A methionine at the end of a helix, its long, pliable side chain set between a lysine and a glycine, is the most distinctive residue of this site. The target is a putative zinc ribbon domain-containing protein from bacteria, possibly just one domain of it.

Target sequence: MPKGPFCQSCGMPLNKPEDFGTDEKGLHINDYCQYCYKDGQFTEPKITKEQMIEKVSPMIAEKMGMSAQEAKKITEDSVPNLKRWSDQCCGHCG

Starting design, an 80-residue minibinder: DHFYYHGHNFYAFLLYMYIRNLLNRVYRDRRLSRAEKRRRIREIIREKRRVVRAMTNEEAREMMFIYIDYLEREFERLLQ

The two are predicted to dock like this:
Amino acid sequence: MPKGPFCQSCGMPLNKPEDFGTDEKGLHINDYCQYCYKDGQFTEPKITKEQMIEKVSPMIAEKMGMSAQEAKKITEDSVPNLKRWSDQCCGHCG
Amino acid sequence: DHFYYHGHNFYAFLLYMYIRNLLNRVYRDRRLSRAEKRRRIREIIREKRRVVRAMTNEEAREMMFIYIDYLEREFERLLQ
Repeated sequence: MPKGPFCQSCGMPLNKPEDFGTDEKGLHINDYCQYCYKDGQFTEPKITKEQMIEKVSPMIAEKMGMSAQEAKKITEDSVPNLKRWSDQCCGHCG
Repeated sequence: DHFYYHGHNFYAFLLYMYIRNLLNRVYRDRRLSRAEKRRRIREIIREKRRVVRAMTNEEAREMMFIYIDYLEREFERLLQ
């Protein structure tokens, strides 16, 4: 069975020490993978949830051999539930 | 930044989590009887098997069948 933790930006399972992202002090964190979060910052801080879905969806279709329609449905249902994207109360709720 | 293209294991896990969440939503719905939960879960499993069978990546397809079989067994056990 796949076990956590999982990247709360892209969904990648974090199985090896090198998979984990790093905080400002270079220490591993459990919330994000190395490709999404490094040195306390998102590697793509301006990307939107919709843009992330558009980046991941075609990769699922290609890598899994699924239709683009099905891959997009999976991504649209999975990505918004991740911590990075579910806490997007616009960031301006003040 | 860019997503490095991970192998099919990474994307198969996303699909597994998606399916598990669909099943959990039905299982945890207090408005549904046990029989209706069982029926809806079986319908979801059947639909997702069809999606997986149509996948062209053989290794990913075999991995997803293993995951779906596991989910089916777990939810059947929970609804006994």

Every structure and binding effect here is computed by a model, not measured. Each variant is built from and compared with the reference, meaning the best design so far. The first reference is the starting design, which the model cannot place on the target with confidence.

## Variant 1: M55D

Binder Met55, a loop residue with no assignable contacts, becomes a short, acidic aspartate. Under M55D, predicted binding to the target is worse. The variant has no dependable placement either, so contacts cannot explain the loss, and the edit is dropped.

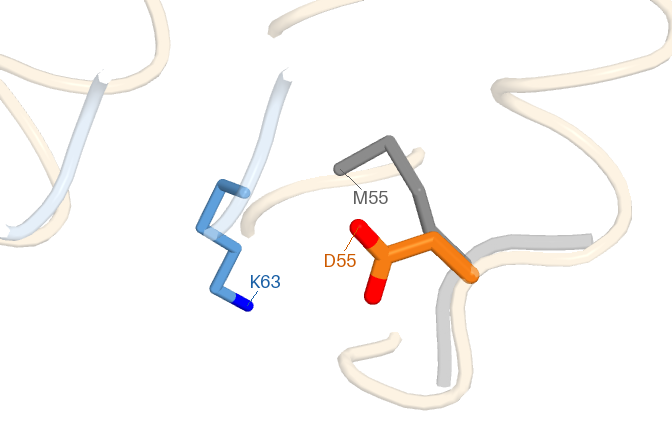
M55D near target Lys63, with the old binder overlaid on the new pose, the old side chain gray, the new one orange and target residues blue. Only one of the repeated predictions is pictured each time, with dashes for its possible hydrogen bonds; the text goes by what most predictions agree on, which may be fewer bonds.

## Variant 2: Y18K

Lysine replaces Tyr18 in the binder's first helix, where the ring has no established partner. Next to the reference, the Y18K variant is predicted to bind worse. Its position is also uncertain, leaving open whether the missing ring or the added charge matters. Tyr18 stays.

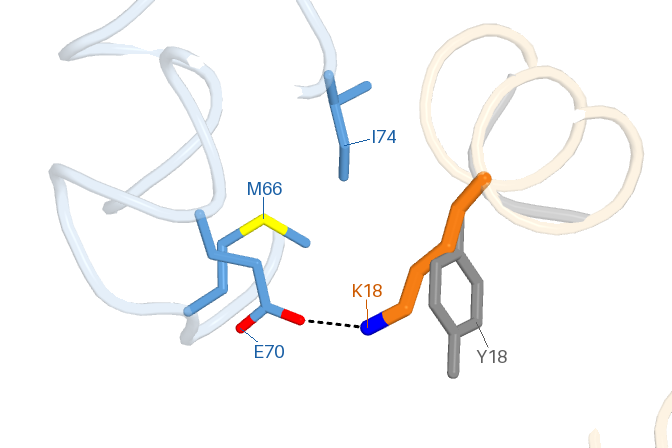
Y18K with target Met66, Glu70 and Ile74, the old binder overlaid on the new pose.

## Variant 3: E47V+M55Q

Glu47 in the binder's second helix becomes valine, and loop residue Met55 becomes glutamine. Neither has known contacts. The modelled effect of this change is a looser hold on the target. No reliable complex emerges to explain it, and neither edit can be blamed alone. The starting design remains the reference.

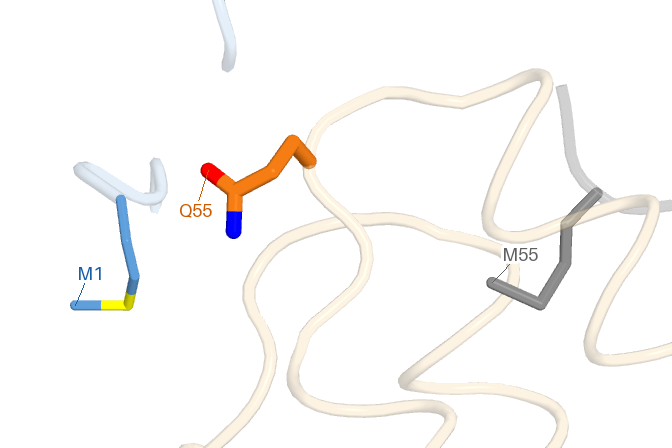
M55Q with target Met1, the old binder overlaid on the new pose.

## Variant 4: H8Q+N57K

Two binder loop residues without defined partners, His8 and Asn57, become glutamine and lysine. Introduced into the reference, H8Q+N57K produces a predicted gain in binding.

The binder now takes a definite position. Its Gln8 hydrogen-bonds to the backbone of target Lys63, and its Lys57 rests against target Met64. A glutamine amide suits an exposed backbone group, and lysine's hydrocarbon stem can lie along a methionine, so either edit could be responsible. Both are carried forward.

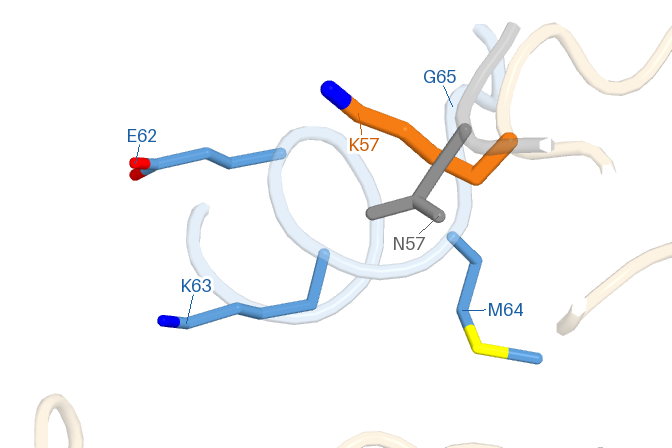
N57K with target Glu62, Lys63, Met64 and Gly65.

## Variant 5: F10L

Leucine replaces binder Phe10, a loop residue nestled against target Cys10, Gly11, Met12 and Val56. From what the model says, F10L likely diminishes binding. The binder's placement becomes uncertain. Since leucine is also hydrophobic, the size or flat face of the ring may be what this patch needs. Phe10 is kept.

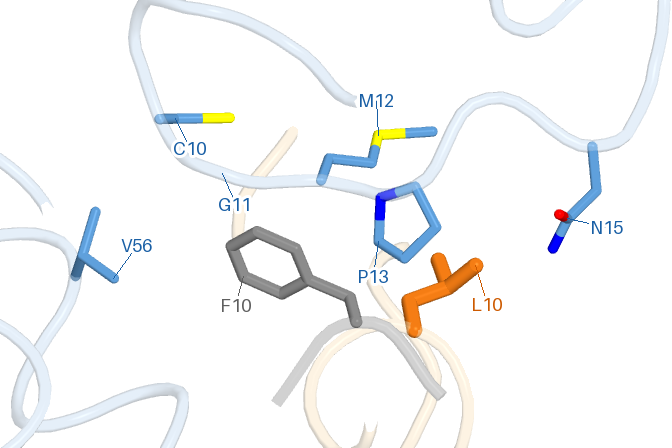
F10L with target Cys10, Gly11, Met12, Pro13, Asn15 and Val56.

## Variant 6: N9S

Binder Asn9, a loop residue with no persistent target contact, is shortened to serine. Relative to the reference, N9S leaves the predicted association about the same. Serine finds no lasting partner either, which probably explains why this polar swap matters little. The edit is not adopted.

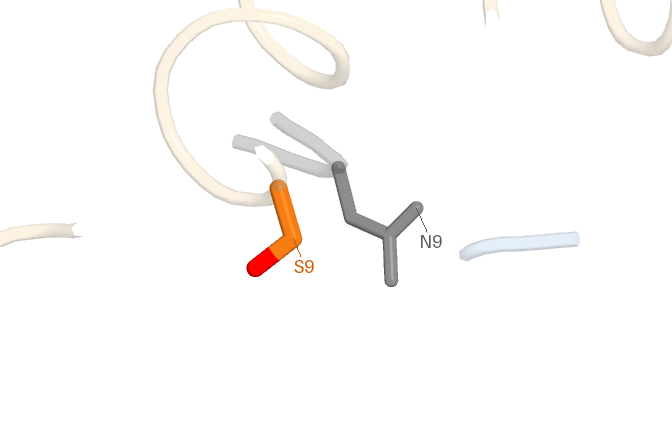
N9S, with no target residue near enough to draw.

## Variant 7: H2W

Binder His2, which lies against target Tyr35 from the N-terminal loop, becomes tryptophan. Under H2W, computed binding is far worse. The model no longer settles on a complex. The larger double ring may not fit where histidine does, though no specific clash is established. His2 stays.

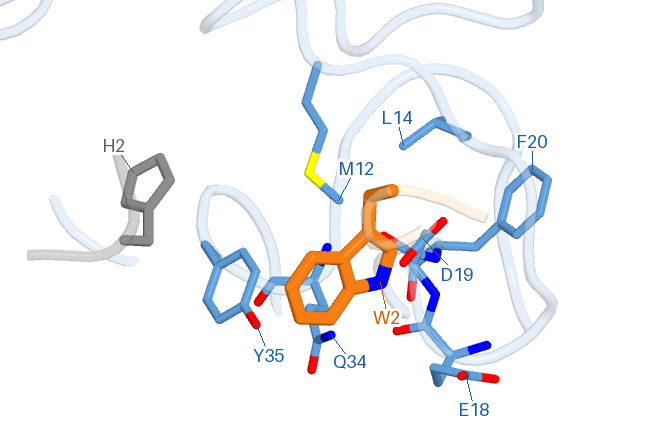
H2W overlaid on the earlier pose, with target residues including Met12, Phe20, Gln34 and Tyr35.

## Variant 8: V51Y+K57D

Val51, in the binder's second helix and touching target Glu70, becomes tyrosine. Binder Lys57, against target Met64, becomes aspartate. Next to the reference, this variant is expected to bind worse, and its contacts cannot be assigned. Tyrosine may crowd the interface, while aspartate reverses the charge and lacks lysine's long stem. The two effects cannot be separated, and both edits are discarded.

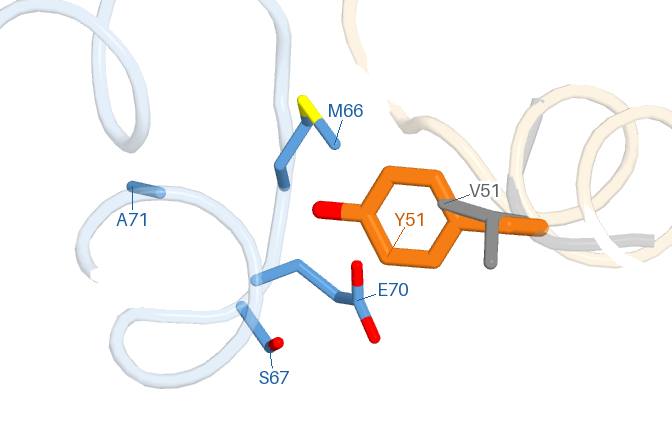
V51Y overlaid on the earlier pose, with target Met66, Ser67, Glu70 and Ala71.

## Variant 9: M64F

The binder's own Met64, in its third helix, meets the target's Met64. The change is to phenylalanine, and the predicted effect is a looser hold. No trustworthy placement remains. Two flexible methionines can mould to each other, which a rigid ring may be unable to imitate. The reference is unchanged.

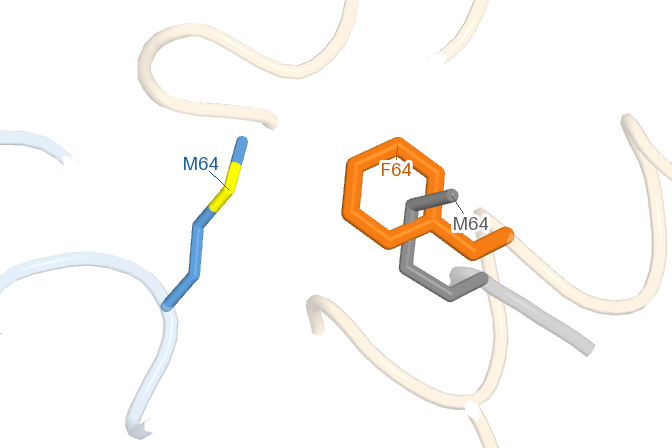
Binder edit M64F beside target Met64.

## Variant 10: L14A

Alanine replaces Leu14 in the binder's first helix, a residue that contacts target Ile60 and hydrogen-bonds through its backbone to target Ser78. Introduced into the reference, L14A produces a loss in modelled binding. The complex becomes ill-defined. Alanine retains the backbone groups, so lost hydrophobic bulk is the likelier cause. Leu14 is kept.

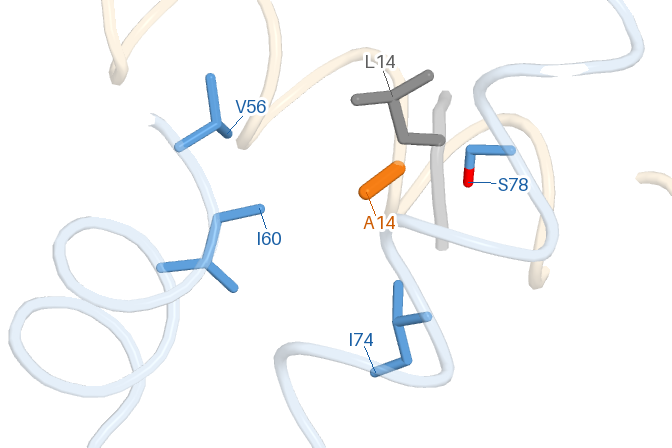
L14A with target Val56, Ile60, Ile74 and Ser78.

## Variant 11: F3E

Binder Phe3, a loop residue lying on target Cys10, Met52 and Val56, becomes glutamate. According to the model, F3E likely weakens binding. The variant has no clear position on the target. A carboxylate is costly to remove from water and is probably a poor substitute for a ring on this nonpolar patch. Phe3 stays.

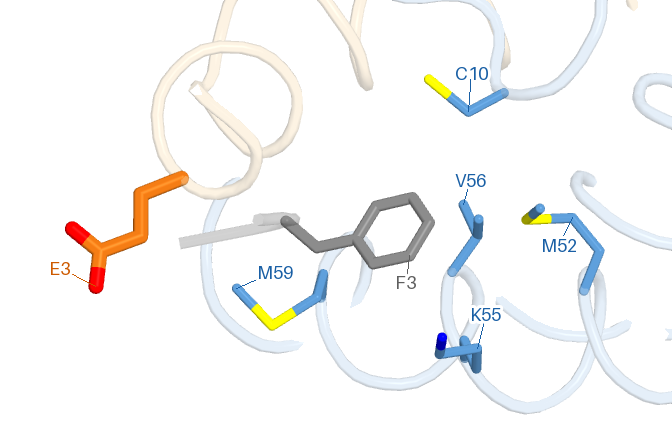
F3E overlaid on the earlier pose, with target Cys10, Met52, Lys55, Val56 and Met59.

## Variant 12: Y18N+K57M

Binder Tyr18, now against target Ile74 and Asp77, becomes asparagine, while binder Lys57, on target Met64, becomes methionine. Relative to the reference, the pair weakens the predicted association. No new contacts can be trusted. Asparagine probably cannot cover the surface that tyrosine does, but the edit at position 57 may also contribute. Neither is kept.

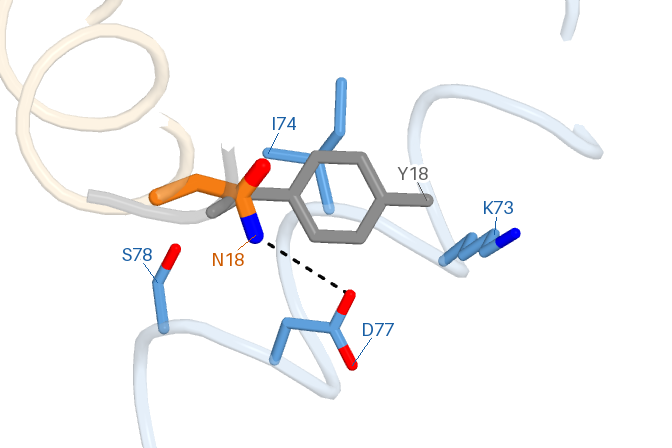
Y18N with target Lys73, Ile74, Asp77 and Ser78.

## Variant 13: L15P

Proline replaces Leu15, which sits in the opening turn of the binder's first helix and touches target Met66 and Ile74. Under L15P, predicted binding is far better.

Pro15 keeps only the Ile74 contact, but its neighbours rearrange. Binder Phe13 and Leu14 reach target Leu82, and binder Met17 meets target Ser78. Meanwhile, binder Gln8 loses its hydrogen bond to target Lys63, and binder Phe10 and Leu14 leave target Cys10 and Ile60, respectively.

Proline disrupts the middle of a helix but is often tolerated in the first turn, where backbone amides have no helical hydrogen bond to lose. It may stiffen this segment in a shape that suits the target. L15P is carried forward.

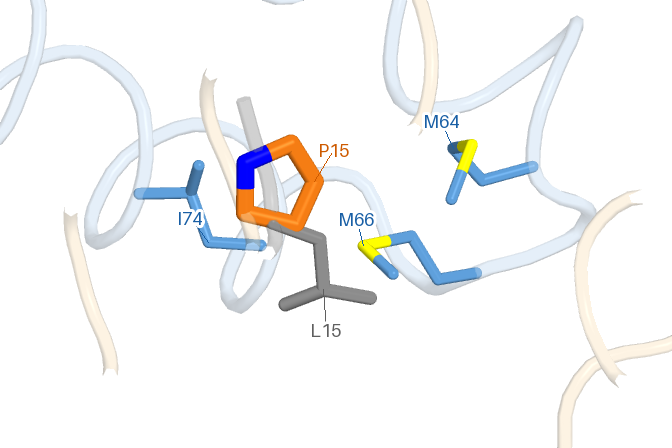
L15P with target Met64, Met66 and Ile74.

## Variant 14: F13P

Binder Phe13, the first residue of the same helix, contacts target Phe6 and Leu82 and is changed to proline. Next to the reference, the F13P variant is predicted to bind better.

Pro13 stays on Phe6 but not Leu82, and the binder shifts. Its Ala12 and Pro15 now meet target Met64, and its Met17 reaches target Phe6. A compact, rigid residue at the helix start plausibly lets the neighbours seat more closely. This variant becomes the reference.

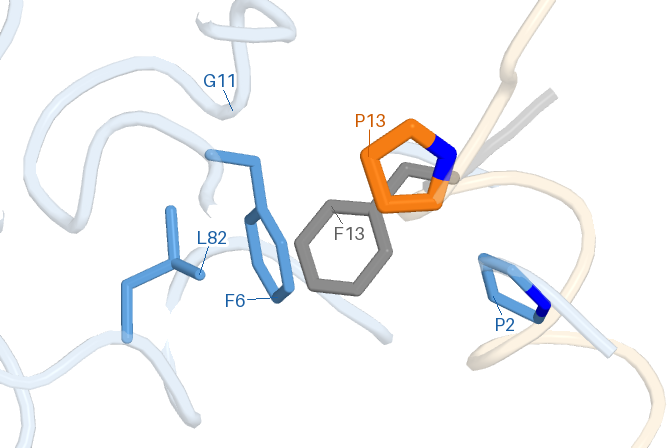
F13P with target Pro2, Phe6, Gly11 and Leu82.

## Variant 15: A60Y

Ala60, in the binder's third helix, touches target Met64. The change is to tyrosine, and the computed hold is about as tight as before. Tyr60 contacts target Lys63 as well as Met64, while binder Lys57 loses touch with target Gly65. The gain and loss may offset each other. The reference keeps Ala60.

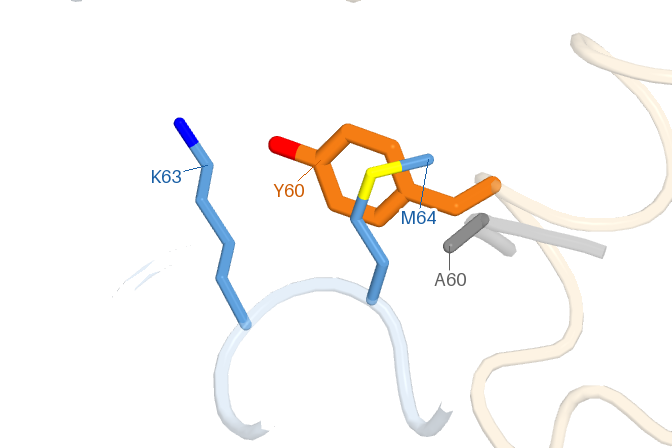
A60Y with target Lys63 and Met64.

## Variant 16: Y18K

Lysine again replaces binder Tyr18, which in this reference lies across target Lys73, Ile74 and Asp77. Introduced here, Y18K produces a large loss in predicted binding, and the model cannot position the binder reliably. Lysine could in principle pair with target Asp77, but it removes a broad ring and brings positive charge near target Lys73. Either may be costly. Tyr18 stays.

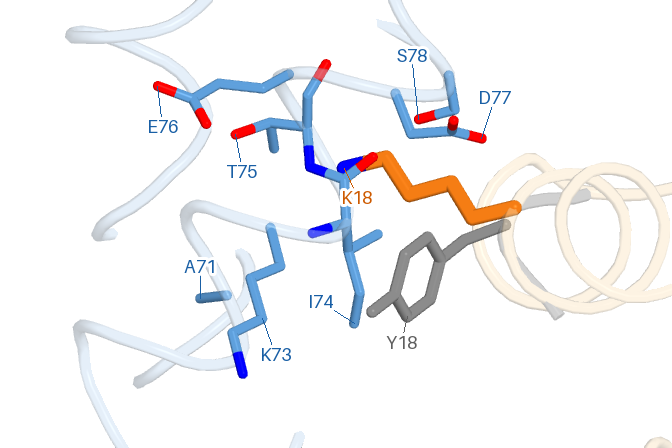
Y18K overlaid on the earlier pose, with target residues including Lys73, Ile74, Asp77 and Ser78.

## Variant 17: P13F+P15V

Binder Pro13, on target Phe6, reverts to phenylalanine, and binder Pro15, on target Met64 and Ile74, becomes valine. From what the model says, P13F+P15V likely diminishes binding greatly.

Val15 keeps the same partners, and Phe13 touches target Pro2, Phe6 and Gly11, but the binder moves. Its Asp1 forms a salt bridge with target Lys55, its Gln8 regains the target Lys63 backbone, and its Phe10 returns to target Cys10. However, binder Tyr11 leaves target Pro13, and binder Leu14 leaves target Gly11 and Ser78.

The added contacts do not compensate, suggesting that backbone shape and the seating of Leu14 matter more. Both edits may share in the loss, and neither is adopted.

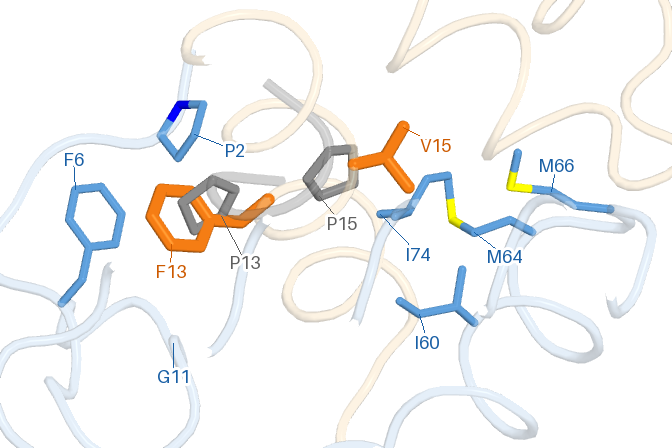
P13F+P15V with target Pro2, Phe6, Gly11, Ile60, Met64, Met66 and Ile74.

## What the predictions favor

The best design overall is variant 14, which carries H8Q+F13P+L15P+N57K. It has a confidently modelled interface and is predicted to bind far better than the start.

Final sequence: DHFYYHGQNFYAPLPYMYIRNLLNRVYRDRRLSRAEKRRRIREIIREKRRVVRAMTKEEAREMMFIYIDYLEREFERLLQ

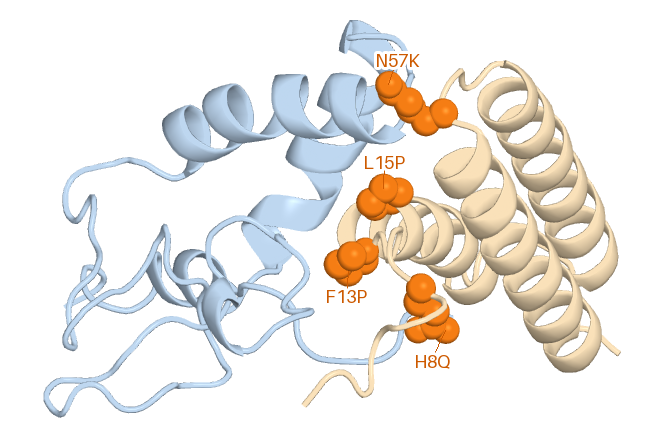
The whole final complex, with the target pale blue, the binder pale orange and side chains that differ from the start as orange spheres.

The predictions favor a largely hydrophobic interface built around the start of the binder's first helix. Compact prolines at positions 13 and 15 meet target Phe6, Met64 and Ile74, while the larger Leu14 and Met17 together cover target Phe6, Gly11, Ser78 and Leu82. Position 18 does best with its tyrosine ring against the target helix. Nearby, binder Tyr11 hydrogen-bonds to the target Gly4 backbone, and binder Tyr16 and Tyr67 cover target Met1 and Pro2.

Target Met64 is surrounded by small or flexible binder side chains: Ala12, Pro15, Met55, Lys57, Ala60 and Met64. Polar contacts, none edited directly, complete the site. Binder Asn21 and Arg25 engage target Asp77, binder Lys48 pairs with target Glu70, and binder Thr56 hydrogen-bonds to the target Gly65 backbone.

The predictions argue against replacing the proline pair, shrinking Leu14, or putting lysine at binder position 18, aspartate at 55 or phenylalanine at 64. They also disfavor H2W, F3E and F10L, although these results come from an earlier pose and those positions make no steady contact in the final one. Serine at binder position 9 and tyrosine at 60 are tolerated but bring no predicted gain.